# Design review: a minibinder against epoxide hydrolase EphG

The binder covered a surface of epoxide hydrolase EphG made up of a loop bearing leucine and proline, a helix mixing basic and small side chains, and a largely nonpolar patch around a tryptophan. All structures and effects described here came from computation, and none was measured in an experiment.

Target sequence: MTLADAPSTPVATEDPVAVASRFLDLLMAGDLDAAADLLAPDVIYINVSLPKIVGRERVRKVAKATLGRPSAGFEVYIHATGADGHVALNERTDVLTVGPFRTQFWVYGRFEVVDGQITVWRDSFDWLNITLASLRGLAGIAIPALRAKPPVA

Starting design, 94 residues: DEKEIEKLFDKIYKILKKLEKLIDKALDSDDDDDDRLFNLLIFHPLFQSQYQVAKIIFKSGNVDDKFLEKILKKFKKIGEEFLKPEEEAEKLNQ

This is the structural model for those sequences.
Amino acid sequence: MTLADAPSTPVATEDPVAVASRFLDLLMAGDLDAAADLLAPDVIYINVSLPKIVGRERVRKVAKATLGRPSAGFEVYIHATGADGHVALNERTDVLTVGPFRTQFWVYGRFEVVDGQITVWRDSFDWLNITLASLRGLAGIAIPALRAKPPVA
Amino acid sequence: DEKEIEKLFDKIYKILKKLEKLIDKALDSDDDDDDRLFNLLIFHPLFQSQYQVAKIIFKSGNVDDKFLEKILKKFKKIGEEFLKPEEEAEKLNQ
């Protein structure tokens, strides 16, 4: 969309921050099929810890194999958001839970949104932060007082 | 010493490529074992992150080569042990 043009589609479905936030909310709620339906068929998923994954159905399978497990949990705490055209950026804290294991780490997310669907999803995080969060999660199994406290969303 | 470290990085990189191929194959397969896919999706990021940290340490020159070599040997062994059941499972499906 140019500065001179009015939106040609519903603004809520073209608001990249709203779409990205909705996607994360659906993941957190465990509604993995609804979350995947917000992805474009040829979505590009980039997570620095995984090979690049192309395709909505492949991303759906990743989500189901991980977040779809009965013992798995996913919490998202968004701290700040911003937009530049069709791009949404967010700063957040993510929490992954598998049984008694709980790991909490900060994430910068980039979402490109076209026609209400996510075409690129890129999560970036620091290797040291992830490593320390995982070690703390392991210690928290034995000593719950060591678990990272959830941030104020 | 440096030559041995480069060989270890090469071997570890090959393990990473094998893990990537296993993940890619599992994602495209209708006959998937959810536990196997989960194990791959958990192990690969951890293995990748250690590989990346080790590369940064090596490039920095801030750590003794003998110590780095010792860690890389353990790292390679962990990757090889993870791949053994995966490679055996693939042979049975052949």
């Amino acid at each position: 969309m140019t500065l001179a043009d009015a939106p040609s589609t519903p603004v809520a479905t073209e608001d990249p921050v709203a779409v990205a936030s909705r996607f994360l909310d659906l993941l957190m709620a465990g509604d993995l099929d609804a979350a995947a339906d917000l992805l474009a068929p040829d979505v590009i998923y980039i997570n620095v810890s995984l090979p690049k994954i192309v395709g909505r159905e492949r991303v759906r399978k990743v989500a189901k194999a991980t977040l779809g497990r009965p013992s798995a949990g996913f919490e998202v705490y968004i701290h700040a958001t911003g937009a530049d055209g069709h791009v949404a950026l967010n700063e957040r804290t993510d929490v992954l839970t598998v049984g008694p294991f709980r790991t909490q780490f900060w994430v910068y997310g980039r979402f490109e949104v076209v026609d209400g669907q996510i075409t690129v999803w890129r999560d970036s995080f620091d290797w040291l932060n992830i490593t320390l969060a995982s070690l703390r999660g392991l210690a928290g199994i034995a000593i719950p007082a060591l678990r990272a406290k959830p941030p104020v969303a | 010493d440096e030559k041995e470290i480069e060989k270890l990085f090469d071997k570890i990189y090959k393990i990473l490529k094998k893990l990537e191929k296993l993940i890619d194959k599992a994602l495209d397969s209708d006959d998937d074992d959810d536990d196997r896919l989960f194990n791959l999706l958990i192990f690969h990021p951890l293995f990748q992150s250690q590989y990346q940290v080790a590369k940064i340490i090596f490039k920095s020159g801030n750590v003794d080569d003998k110590f780095l070599e010792k860690i890389l040997k353990k790292f390679k062994k962990i990757g090889e042990e993870f791949l053994k059941p995966e490679e055996e499972a693939e042979k049975l499906n052949q």

In the binder's first helix, E20 lay against target P51, L27 touched target I53, R58 and V62, and D24 and D28 formed salt bridges with target R58. In its second helix, L37, F38 and L41 rested along the target's basic helix, D35 paired with target R69, and S49 and Q52 reached target W127.

## Trial 1: A to R at position 26

Changing A to R at position 26 was predicted to be severely damaging. Binder A26 had made a backbone hydrogen bond to target K61, and the variant could not be placed reliably on the target. A long, positive side chain may have disturbed this part of the binder, although the contacts did not establish a cause.

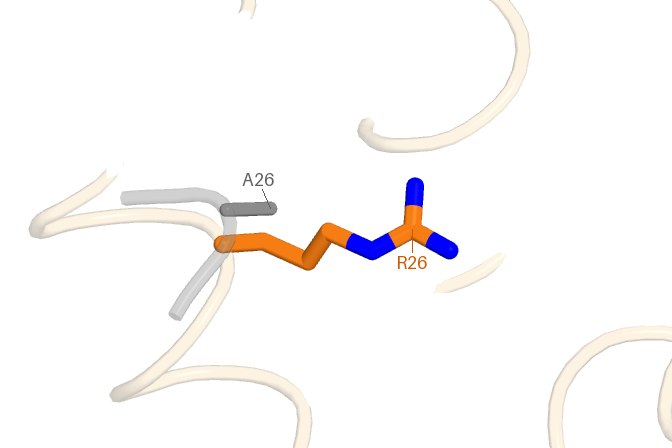
A to R at position 26, with the old side chain gray and the new one orange; target residues, blue in close-ups, were too distant to be drawn. Dashes in these pictures mark polar contacts in a single prediction; only those that persist from model to model count as bonds in the text.

## Trial 2: L to V at position 37 and F to Q at position 38

Together, L to V at position 37 and F to Q at position 38 were predicted to impair binding greatly. Binder L37 had rested on target K61 and A65, and binder F38 on target T66, R69 and V98. No dependable complex emerged, probably because nonpolar coverage was lost, but the share of each mutation was unknown.

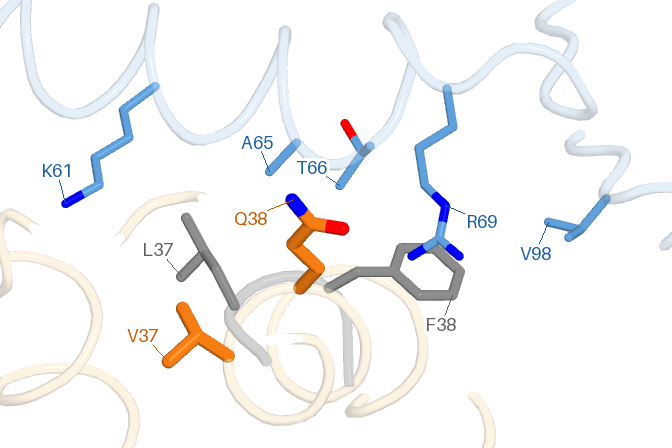
L to V at position 37 and F to Q at position 38, with target K61, A65, T66, R69 and V98.

## Trial 3: F to D at position 38 and H to S at position 44

The pairing of F to D at position 38 with H to S at position 44 was predicted to be highly deleterious. It left the binding mode uncertain. A small acid replaced the ring that had met target T66, R69 and V98, and the binder also lost H44, which had touched target L50 and hydrogen-bonded to the backbone of target S49. Either change could have been responsible.

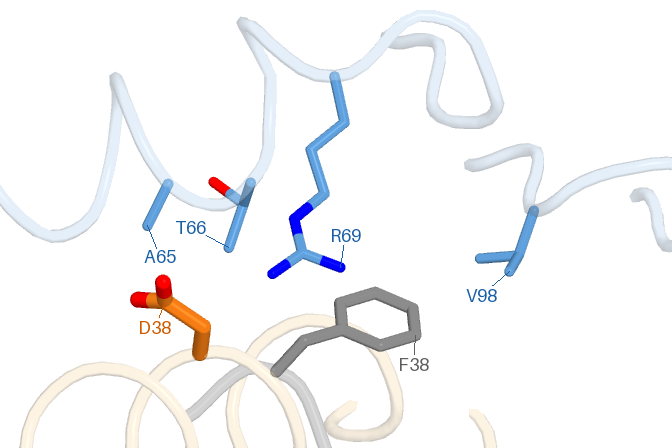
F to D at position 38, with target A65, T66, R69 and V98.

## Trial 4: S to A at position 29 and P to F at position 45

Combining S to A at position 29 with P to F at position 45 was predicted to improve binding, and both entered the working design. Binder position 29 kept its backbone hydrogen bond to target K61. Where binder P45 had touched target S49 and L50, F45 reached target S49, W127 and I130, while binder L41 lost contact with target V62. The ring's reach into the nonpolar patch was a plausible explanation, though neither mutation was tried alone.

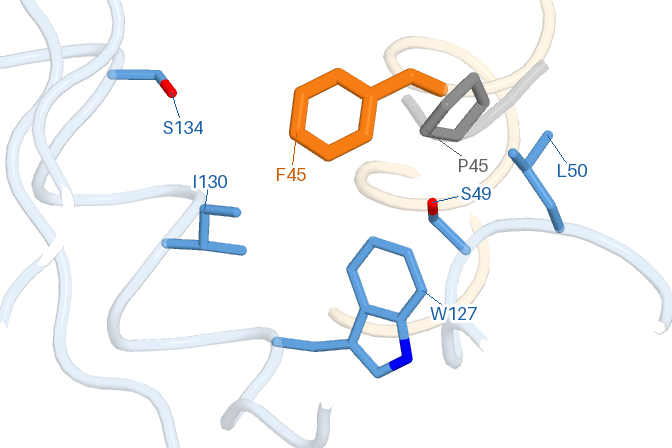
P to F at position 45, with target S49, L50, W127, I130 and S134.

## Trial 5: I to A at position 78

The mutation of I to A at position 78 was predicted to be neutral and was not kept. This position lay in the binder's third helix, where neither side chain made lasting contact with the target.

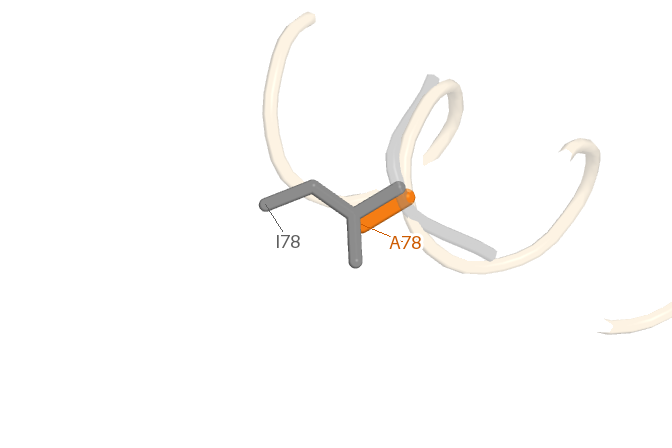
I to A at position 78, with no target residue near enough to be drawn.

## Trial 6: S to M at position 49

Mutating S to M at position 49 was predicted to be beneficial, and the working design took it on. The binder's serine had touched target W127, and methionine extended to target T131 as well. Its longer, flexible, nonpolar side chain probably fitted better beside the tryptophan ring.

Other contacts shifted too. Binder F45 gained target L50 and F125, and binder L41 exchanged target L50 for V62. Binder L27 lost target I53, and binder H44 lost its hydrogen bond to the backbone of target S49.

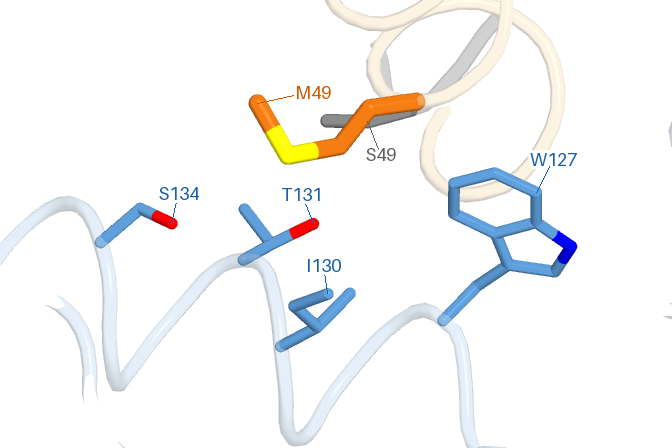
S to M at position 49, with target W127, I130, T131 and S134.

## Trial 7: E to V at position 20

A change of E to V at position 20 was predicted to be strongly deleterious. Binder E20 had leaned on target P51, and with valine there was no convincing bound arrangement. Short and branched near the backbone, valine may have suited both the helix and that contact poorly.

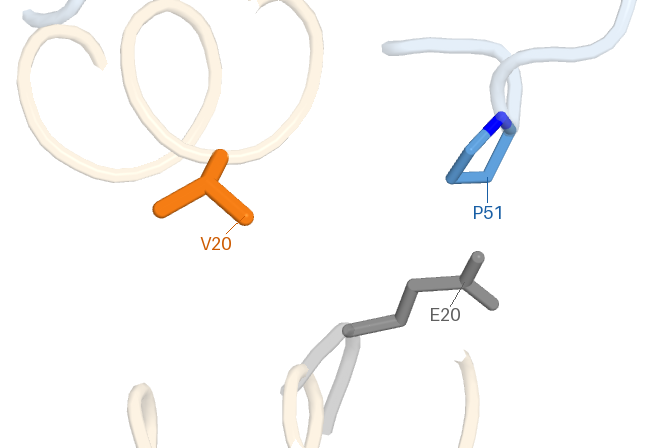
E to V at position 20, overlaid on the working design's pose, with target P51.

## Trial 8: D to L at position 34

D to L at position 34 was predicted to be tolerated, but it was not carried forward. In the binder's second helix, D34 had touched target A65, and leucine added target K61 and K64. The wider contact brought no clear advantage, perhaps because packing against the lysines only made up for losing a negative charge near them.

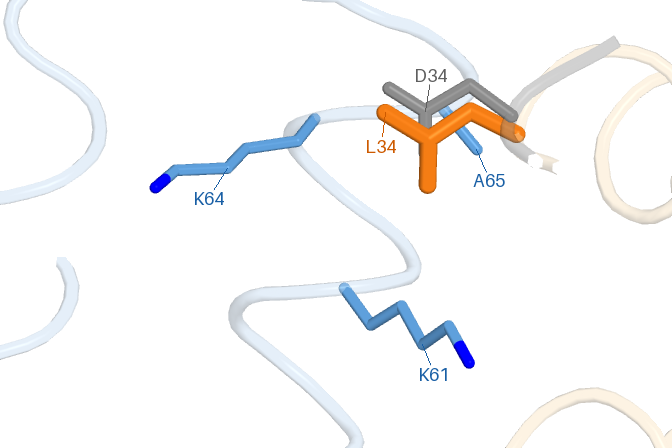
D to L at position 34, with target K61, K64 and A65.

## Trial 9: E to I at position 6 and D to F at position 34

Introducing E to I at position 6 along with D to F at position 34 was predicted to be very damaging. Binder E6 had no persistent target contact, whereas binder D34 had sat against target A65. The variant had no well-defined position on the target. Since leucine had been tolerated at position 34, a rigid ring may have been too bulky there, but an effect of position 6 on the first helix could not be excluded.

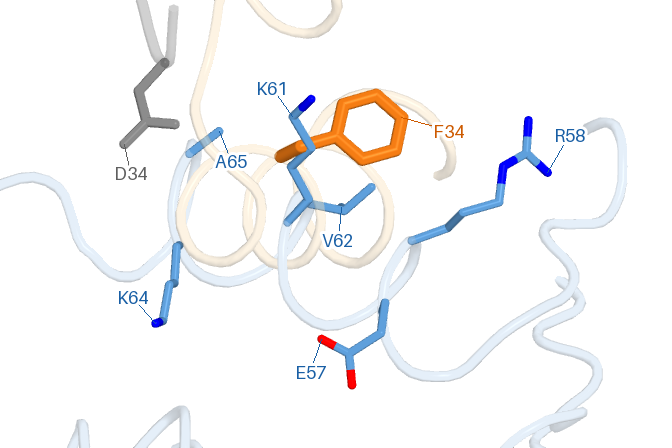
D to F at position 34, overlaid on the working design's pose, with target E57, R58, K61, V62, K64 and A65.

## Trial 10: E to Q at position 20 and I to A at position 78

With E to Q at position 20 and I to A at position 78, predicted binding was essentially unchanged, and neither mutation was adopted. Binder Q20 touched target P51 as glutamate had, and binder A78 stayed out of the interface. Glutamine resembles glutamate in shape, which suggested that position 20 did not need a negative charge.

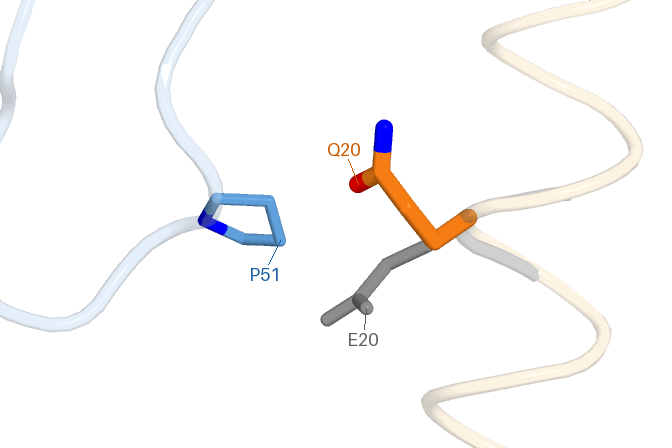
E to Q at position 20, with target P51.

## Trial 11: F to Y at position 38

On its own, F to Y at position 38 was predicted to impair binding severely. In the working design, F38 nestled against target A65, T66 and R69, and the added hydroxyl left no trustworthy model of the complex. The site may have lacked room for that group, or buried it without a hydrogen-bonding partner.

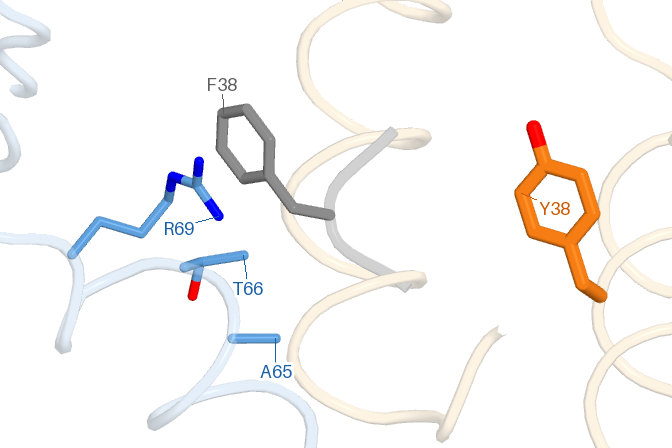
F to Y at position 38, overlaid on the working design's pose, with target A65, T66 and R69.

## Trial 12: E to R at position 20

Switching E to R at position 20 was predicted to be highly damaging. Binder E20 had contacted target P51, but the arginine variant could not be positioned with any certainty. Because glutamine had been tolerated, extra length or a positive charge approaching a basic surface was a likelier cause than loss of the acid.

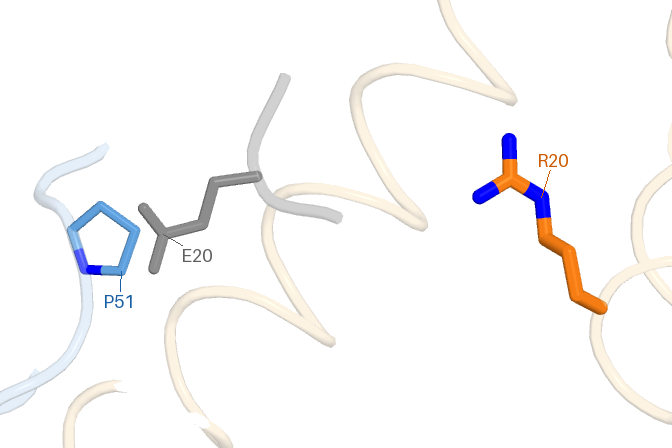
E to R at position 20, overlaid on the working design's pose, with target P51.

## Trial 13: H to R at position 44 and P to I at position 85

The combination of H to R at position 44 and P to I at position 85 was predicted to be neutral, and the working design stayed as it was. By this stage binder H44 only grazed target L50 and P51, and arginine did likewise. Binder position 85, in the third helix, had no stable target contact with either residue.

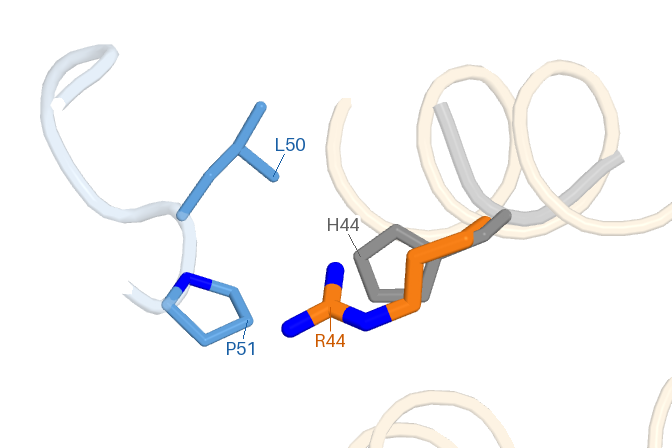
H to R at position 44, with target L50 and P51.

## Trial 14: E to Q at position 20 and D to F at position 24

Made together, E to Q at position 20 and D to F at position 24 were predicted to be severely deleterious. Binder E20 had touched target P51 and binder D24 had paired with target R58, and no reliable complex remained. Glutamine had been tolerated in trial 10, so suspicion fell on position 24, where a bulky, uncharged ring could not sustain the salt bridge.

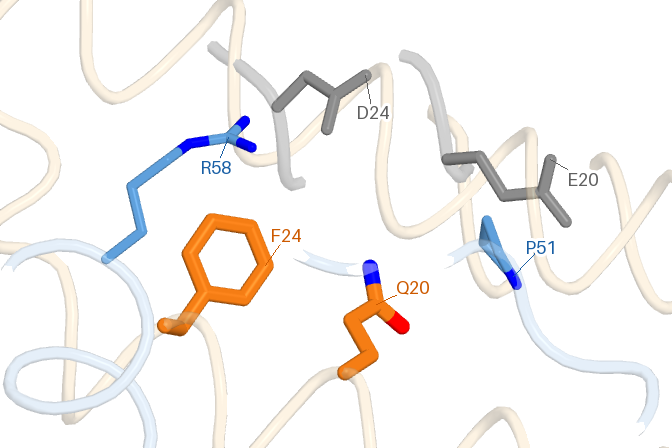
E to Q at position 20 and D to F at position 24, overlaid on the working design's pose, with target P51 and R58.

## Trial 15: F to H at position 45 and Q to R at position 48

F to H at position 45, joined by Q to R at position 48, was predicted to impair binding sharply. Binder F45 had engaged target L50, F125, W127 and I130, of which histidine kept only L50. Binder position 48 moved from target L50 and W127 to P51. In addition, binder Q52 lost target W127, and binder V53 lost target T131. The second helix apparently let go of the nonpolar patch, though the two mutations' effects could not be separated.

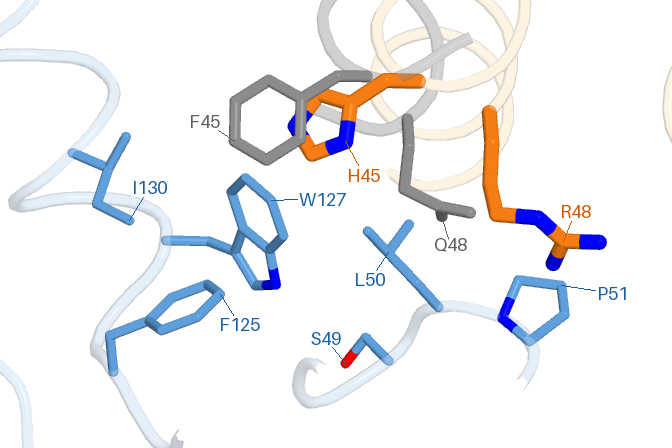
F to H at position 45 and Q to R at position 48, with target S49, L50, P51, F125, W127 and I130.

## Trial 16: L to V at position 27 and L to Q at position 37

Pairing L to V at position 27 with L to Q at position 37 was predicted to be strongly damaging. Binder L27 had lain against target R58, and binder L37 against target K61 and A65. The variant's placement was unresolved. Leucine can cover the hydrocarbon stems of arginine and lysine, and a shorter or more polar replacement may have weakened that packing at either site.

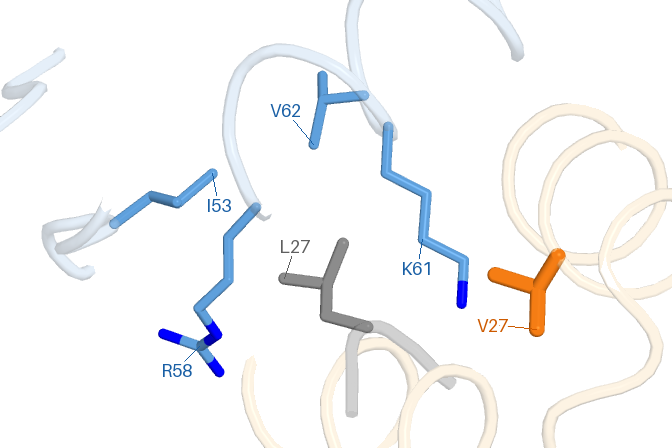
L to V at position 27, overlaid on the working design's pose, with target I53, R58, K61 and V62.

## The final design

The best design was the one from trial 6, carrying S to A at position 29, P to F at position 45 and S to M at position 49. It was predicted to bind far better than the starting design, and its interface was modelled with confidence.

Final sequence: DEKEIEKLFDKIYKILKKLEKLIDKALDADDDDDDRLFNLLIFHFLFQMQYQVAKIIFKSGNVDDKFLEKILKKFKKIGEEFLKPEEEAEKLNQ

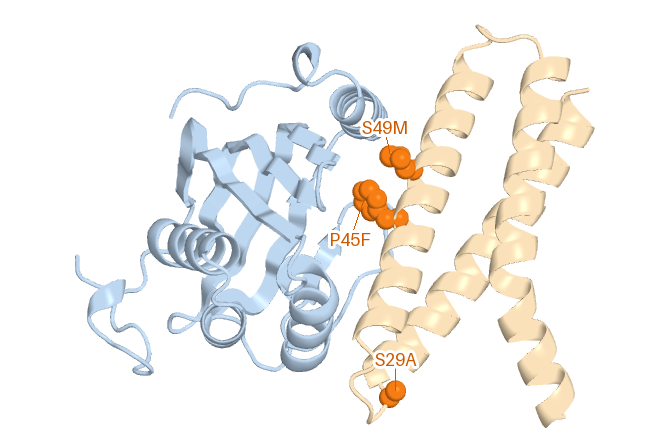
The whole final complex, with the target pale blue, the binder pale orange and the side chains that differed from the start as orange spheres.

## What EphG wants from a binder

The predictions favored large nonpolar side chains on the patch around target W127: phenylalanine at binder position 45 and methionine at 49, flanked by binder Q48, Q52 and V53. Along the target's basic helix, they favored keeping the binder's nonpolar L27, L37, F38 and L41, with the most direct evidence for F38. Around these, the best model paired binder D24 and D28 with target R58 and binder D35 with target R69, while binder A26, A29 and D31 made backbone hydrogen bonds to target K61. Beside target P51, binder position 20 accepted glutamate or glutamine.

The predictions argued against arginine at binder position 20 or 26, valine at 20 and tyrosine at 38. Less directly, paired mutations argued against phenylalanine at 24 or 34, smaller or more polar residues at 27, 37 and 38, and histidine at 45 with arginine at 48. Leucine at 34, arginine at 44 and the mutations tried in the third helix were tolerated but offered no predicted gain.